# A minibinder against single-stranded DNA-binding protein

A tryptophan presents its broad indole ring from one strand of the target, single-stranded DNA-binding protein, amid charged and aromatic neighbours. A 65-residue minibinder was modelled against this surface.

Target sequence: MNPQIIITGRIGQDPVALPNGGARLRVVTNDQVKNEETGKWEDKQTSWFTVKAWRKQAEQALAVLKKGQEVTIVGKIYEEHWVDKNTGQERSGYDIIAQSIAVGIYTLDKEQSEAPKAFIRVDEVPF

Starting binder: GEEVEFIKEYEDGNKSVAFFYDFEYGRYFIVIFDDDDNDFDVLPLYNISIEEAIEIFNELVKEIQ

All structures and binding effects here were computed rather than measured, and may be mistaken.

The binder began with F20, F29, V31 and F33 gathered around that tryptophan, target W54. Each variant was made from the best design so far, the incumbent, and compared with it.

## I to L at position 32, F to Y at position 40

Computationally, this variant bound far more favorably than the starting design and became the incumbent. Neither side chain at 32 steadily touched the target. On the fourth strand, Y40 kept the phenylalanine's contact with target I97 and added target R55. Binder D35 gained a salt bridge to R55, while D37 and D41 gained hydrogen bonds to target Q99 and N2. Neither edit was tested alone.

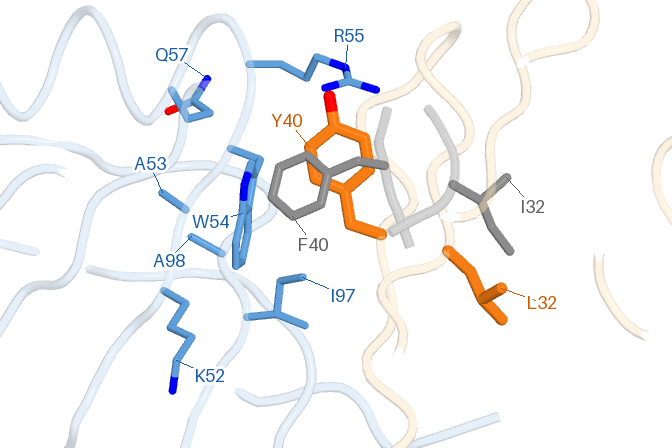
F to Y at 40 and I to L at 32 near target W54, R55 and I97, with old side chains gray, new ones orange and target residues blue. The close-ups each come from a single predicted structure, whose polar contacts are dashed; the text follows the consensus of the predictions, so the two can differ.

## E to H at position 3, F to Y at position 33

Following these edits, predicted binding was far worse. The loop glutamate had formed a salt bridge with target R24, whereas histidine found no steady partner. Y33 retained target W54 and R55. The missing charge may have mattered, as may the lost hydrogen bonds from binder D37 and D41.

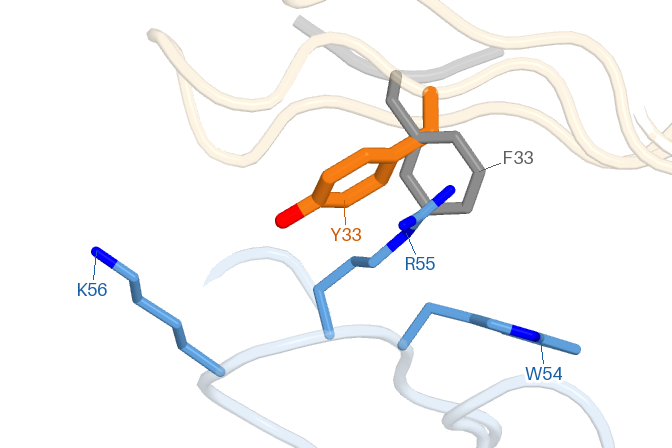
F to Y at 33 beside target W54, R55 and K56.

## F to G at position 20, R to F at position 27

After these edits, computed affinity was far lower. Glycine removed a second-strand ring that had rested against target N20 and W54. F27 still touched target E80 but could not reproduce arginine's salt bridge. Binder Y25 also lost its hydrogen bond to target D95.

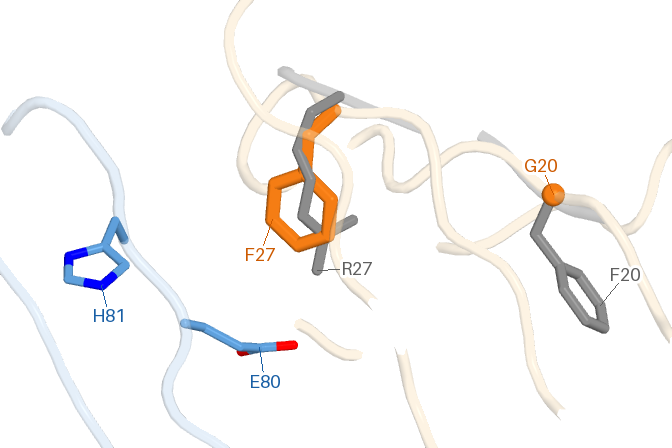
F to G at 20 and R to F at 27, with target E80 and H81 and the old binder superimposed on the new pose.

## F to Y at position 20, R to Y at position 27

Once both tyrosines were introduced, the modelled interaction was severely undermined. The old residues had engaged target N20, W54 and E80, but the variant could not be placed reliably, leaving its contacts unknown.

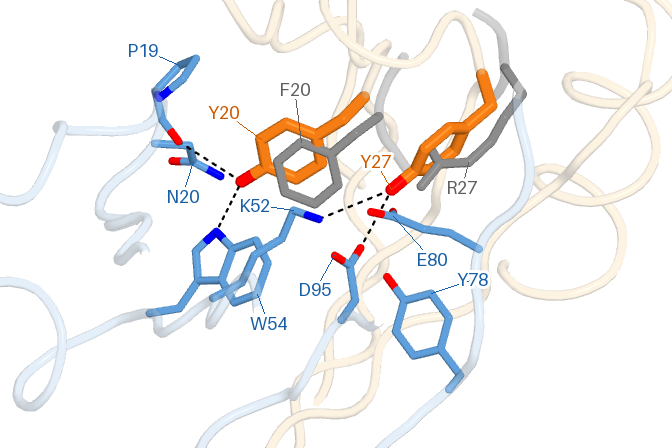
F to Y at 20 and R to Y at 27 near target N20, W54 and E80.

## F to A at position 20, V to I at position 42

These edits were predicted to render the binder far less potent. Alanine lacked the ring that had met target W54, and isoleucine enlarged a side chain lying against target Y78 and I97. No dependable pose emerged to distinguish their effects.

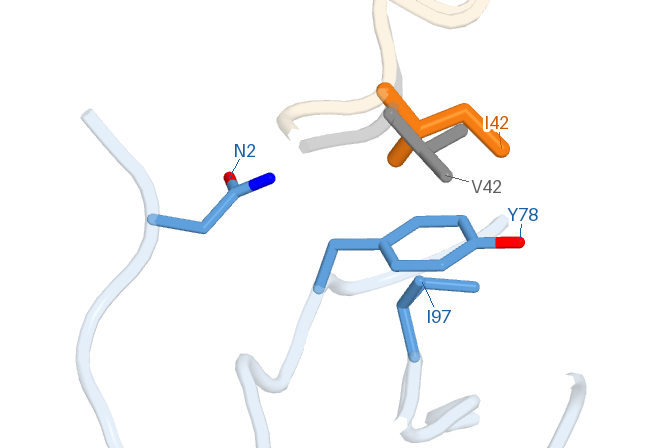
V to I at 42 beside target N2, Y78 and I97.

## D to H at position 37

This variant was expected to bind about as well as the incumbent, which was retained. The loop lost its backbone hydrogen bond to target Q99, suggesting that the bond contributed little.

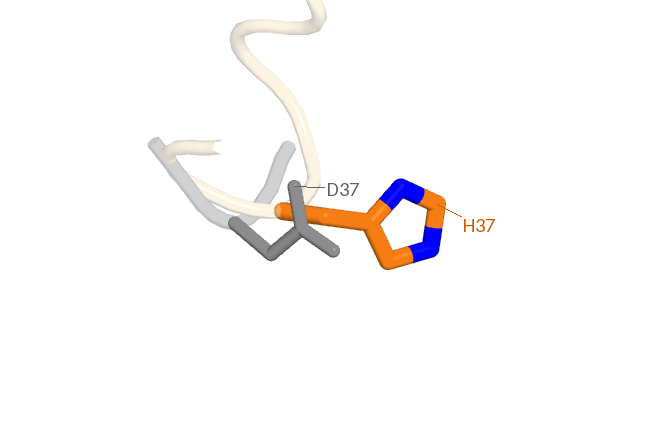
D to H at 37, with no target residue near enough to draw.

## E to N at position 9, V to R at position 42

Computationally, this variant bound far less favorably. Its pose was uncertain. Asparagine removed the charge that had paired with target R55, while arginine brought a charge to the hydrophobic contact with target Y78 and I97. Either could have been costly.

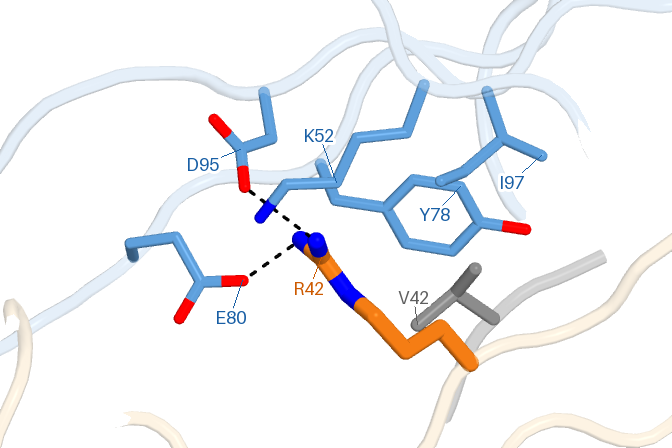
V to R at 42 near target Y78, E80 and I97.

## E to M at position 3, F to Y at position 20

Following these edits, predicted binding was worse. Methionine gave up the salt bridge to target R24. Y20 stayed against target N20 but replaced ring contact with target W54 by a hydrogen bond, which apparently did not offset the losses.

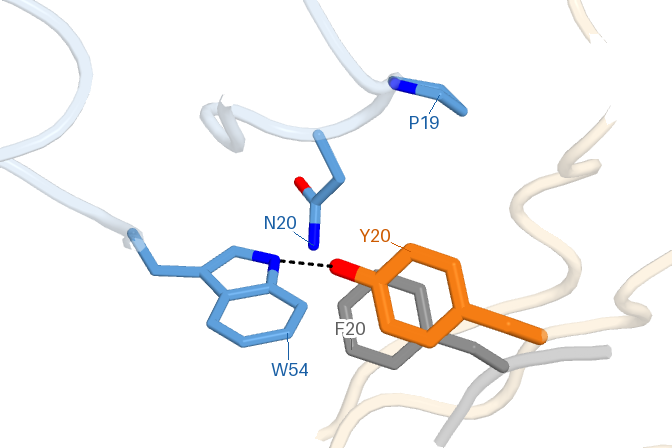
F to Y at 20 beside target P19, N20 and W54.

## D to I at position 41

After this edit, computed affinity was far lower. The fourth-strand aspartate had hydrogen-bonded to target N2 and formed a salt bridge with target K76. Isoleucine could do neither, and neighbouring binder V42 lost its backbone bond to N2. The aspartate probably anchored this strand.

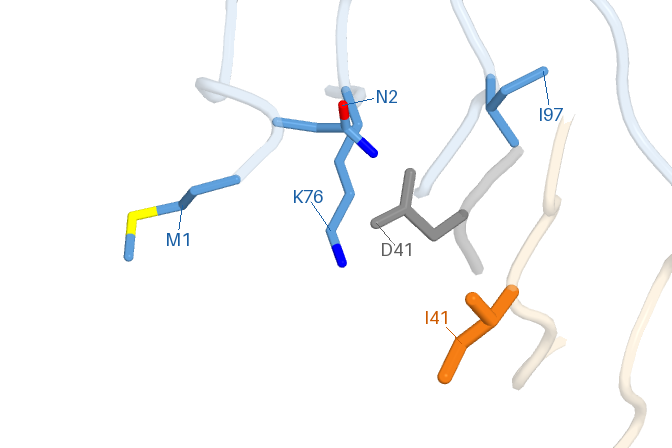
D to I at 41 beside target M1, N2 and K76.

## Y to D at position 25

Once this edit was made, the modelled interaction was greatly weakened. The loop tyrosine had lain against target E80, W82 and D95, hydrogen-bonding to the last. No reliable pose was found, but a small anion would plausibly be repelled between these acids.

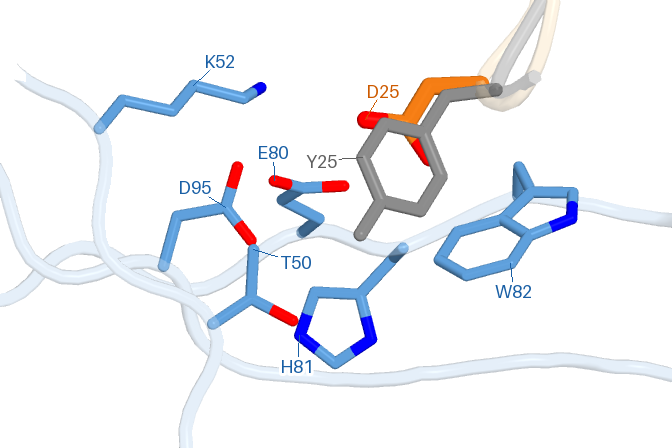
Y to D at 25 among target E80, W82 and D95.

## Y to F at position 25

This edit was predicted to render the binder far less potent. The ring kept its neighbours, but without a hydroxyl it lost the hydrogen bond to target D95. Aromatic bulk alone therefore seemed insufficient in this acidic setting.

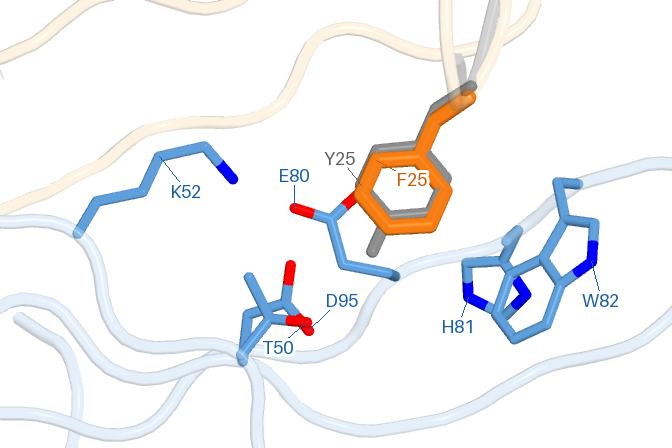
Y to F at 25 among target E80, W82 and D95.

## R to N at position 27

This variant was expected to bind more avidly and became the incumbent. On the third strand, a salt bridge to target E80 gave way to a hydrogen bond with the backbone of target H81, and binder Y46 lost contact with E80. A short amide may have fitted here better than a long, flexible cation.

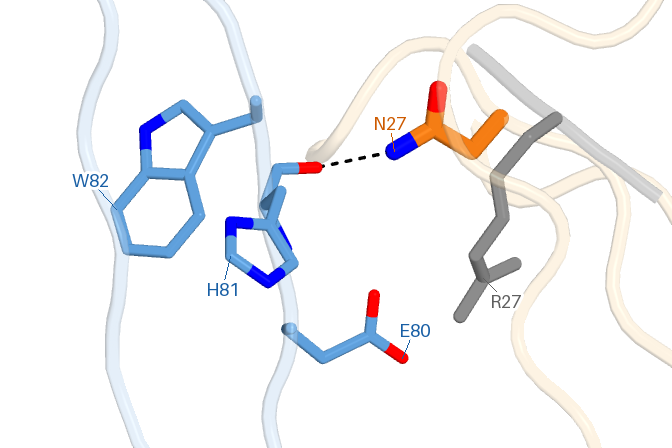
R to N at 27 beside target E80, H81 and W82.

## E to P at position 3, D to H at position 39

Computationally, this variant bound far less favorably. Proline touched target V16 and L18 instead of pairing with target R24, and histidine abandoned a salt bridge to target K76. Binder D41 also lost target N2. New contacts from binder Y40 apparently could not compensate.

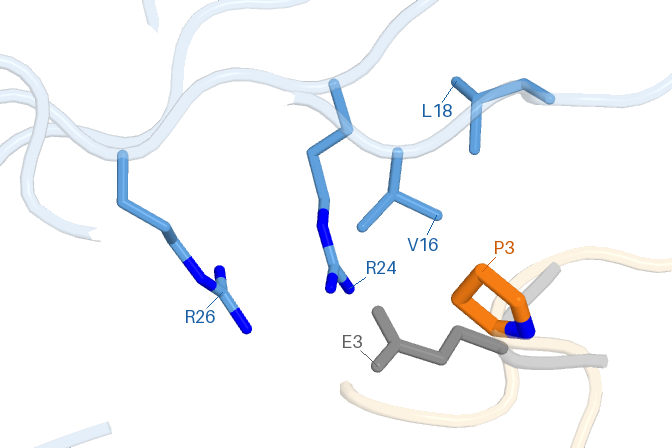
E to P at 3 near target V16, L18 and R24.

## Y to D at position 25, D to E at position 35

Following these edits, predicted binding was far worse. D25 still touched target W82 but lost the bond to target D95 and sat near target E80, consistent with charge repulsion. The longer E35 did not maintain its predecessor's salt bridge to target R55.

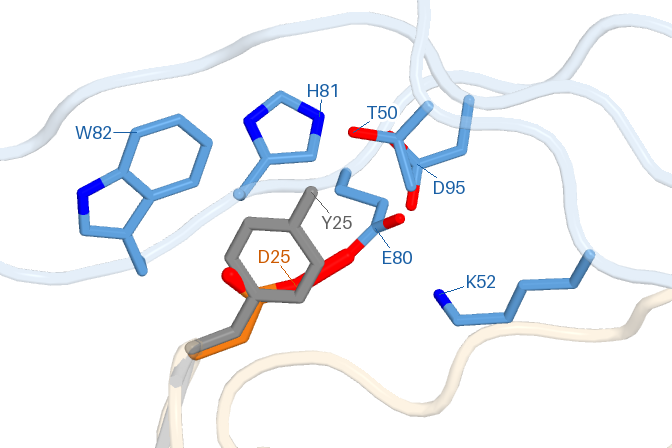
Y to D at 25 near target E80, W82 and D95.

## V to L at position 42, N to K at position 47

After these edits, computed affinity was higher, and the variant became the incumbent. Leucine preserved the backbone bond to target N2 and the contacts with target Y78 and I97. In a loop where asparagine had lacked a steady partner, lysine formed a salt bridge with target E90. Better filling, the new charge pair or both could have helped.

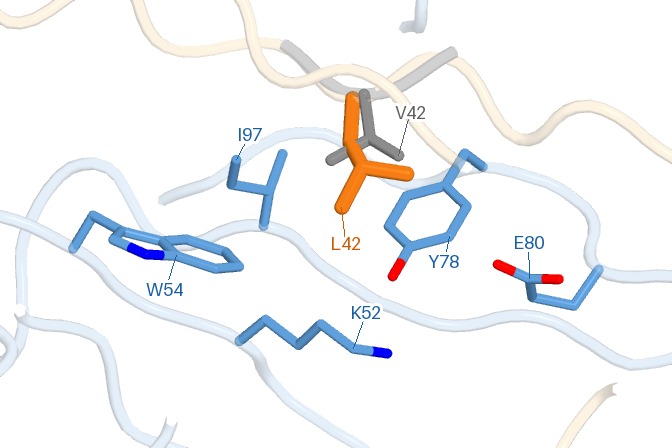
V to L at 42 near target Y78, E80 and I97.

## F to N at position 6, L to S at position 42

Once these edits were made, the modelled interaction was severely undermined. The first-strand phenylalanine had covered target P19 and N20, whereas asparagine only grazed N20. Serine kept leucine's partners but offered less nonpolar surface. Reduced burial at either site was a plausible cause.

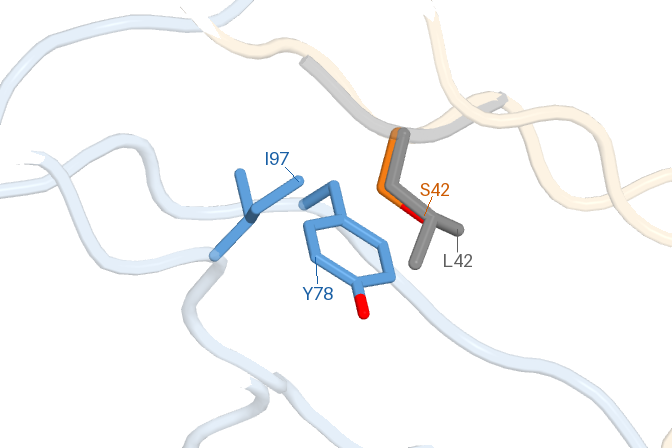
L to S at 42 beside target Y78 and I97, with the old binder superimposed on the new pose.

## F to Y at position 23, F to M at position 29

These edits were predicted to render the binder far less potent. F23 had merely brushed target K85, while F29 had lain against target K52 and W54. Losing the latter ring may have mattered, but no trustworthy pose was available to show it.

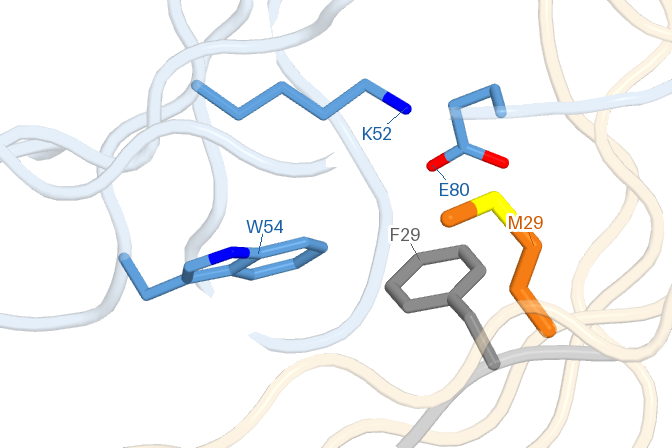
F to M at 29 near target K52, W54 and E80.

## P to V at position 44

This variant was expected to bind about as well as the incumbent and was not carried forward. Valine met target Y78 and E80 as proline had, suggesting that either compact nonpolar residue sufficed.

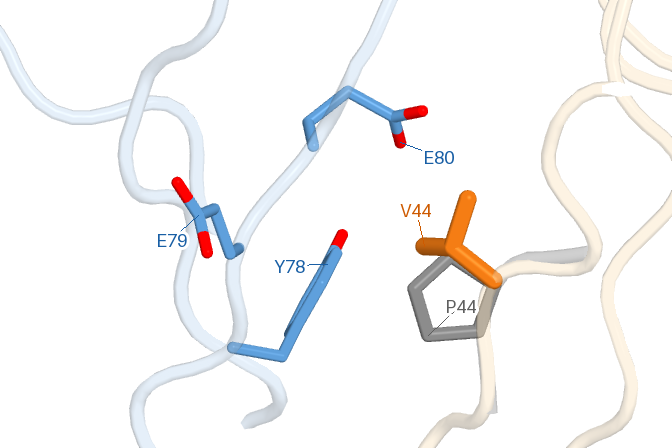
P to V at 44 beside target Y78, E79 and E80.

## E to D at position 9

Computationally, this variant bound comparably to the incumbent, which stayed. The shorter acid lost a hydrogen bond to target N20 and a salt bridge to target R55, so both appeared dispensable.

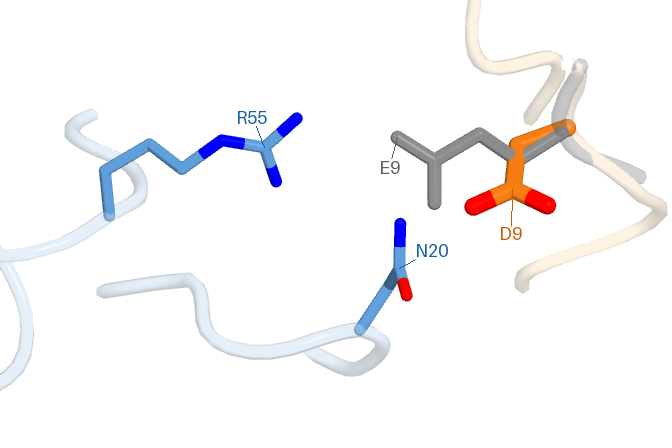
E to D at 9 near target N20 and R55.

## The final design and what the target favors

The best design carried N27, L32, Y40, L42 and K47. It was predicted to bind far better than the start, with a confidently modelled interface.

Final binder: GEEVEFIKEYEDGNKSVAFFYDFEYGNYFIVLFDDDDNDYDLLPLYKISIEEAIEIFNELVKEIQ

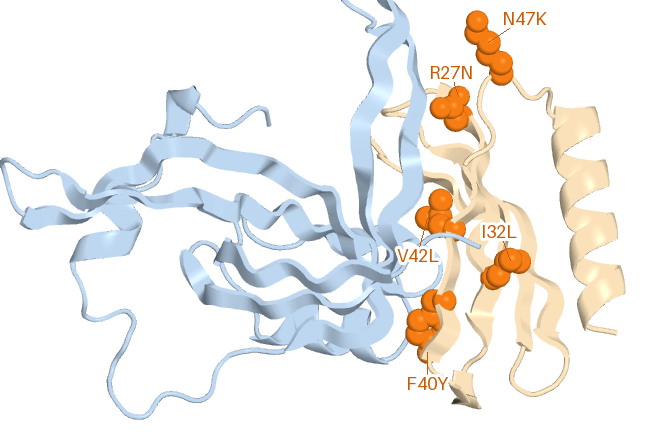
The final complex, with the target pale blue, the binder pale orange and side chains differing from the start as orange spheres.

The clearest predicted preferences came from single edits: binder Y25, with a ring for target W82 and a hydroxyl for D95; binder D41, an acid for target N2 and K76; and binder N27, an amide for the backbone of target H81.

Paired edits more tentatively favored phenylalanines at 20 and 29 against target W54 and at 6 against P19, tyrosine at 40 against R55 and I97, and leucine at 42 against Y78 and I97. They also supported an acid at 3 facing target R24 and a lysine at 47 facing E90. Binder positions 9, 37 and 44 tolerated the single replacements tried.

The predictions argued against placing an acid or removing the hydroxyl at 25, making 41 hydrophobic and, less certainly, stripping away the rings around target W54.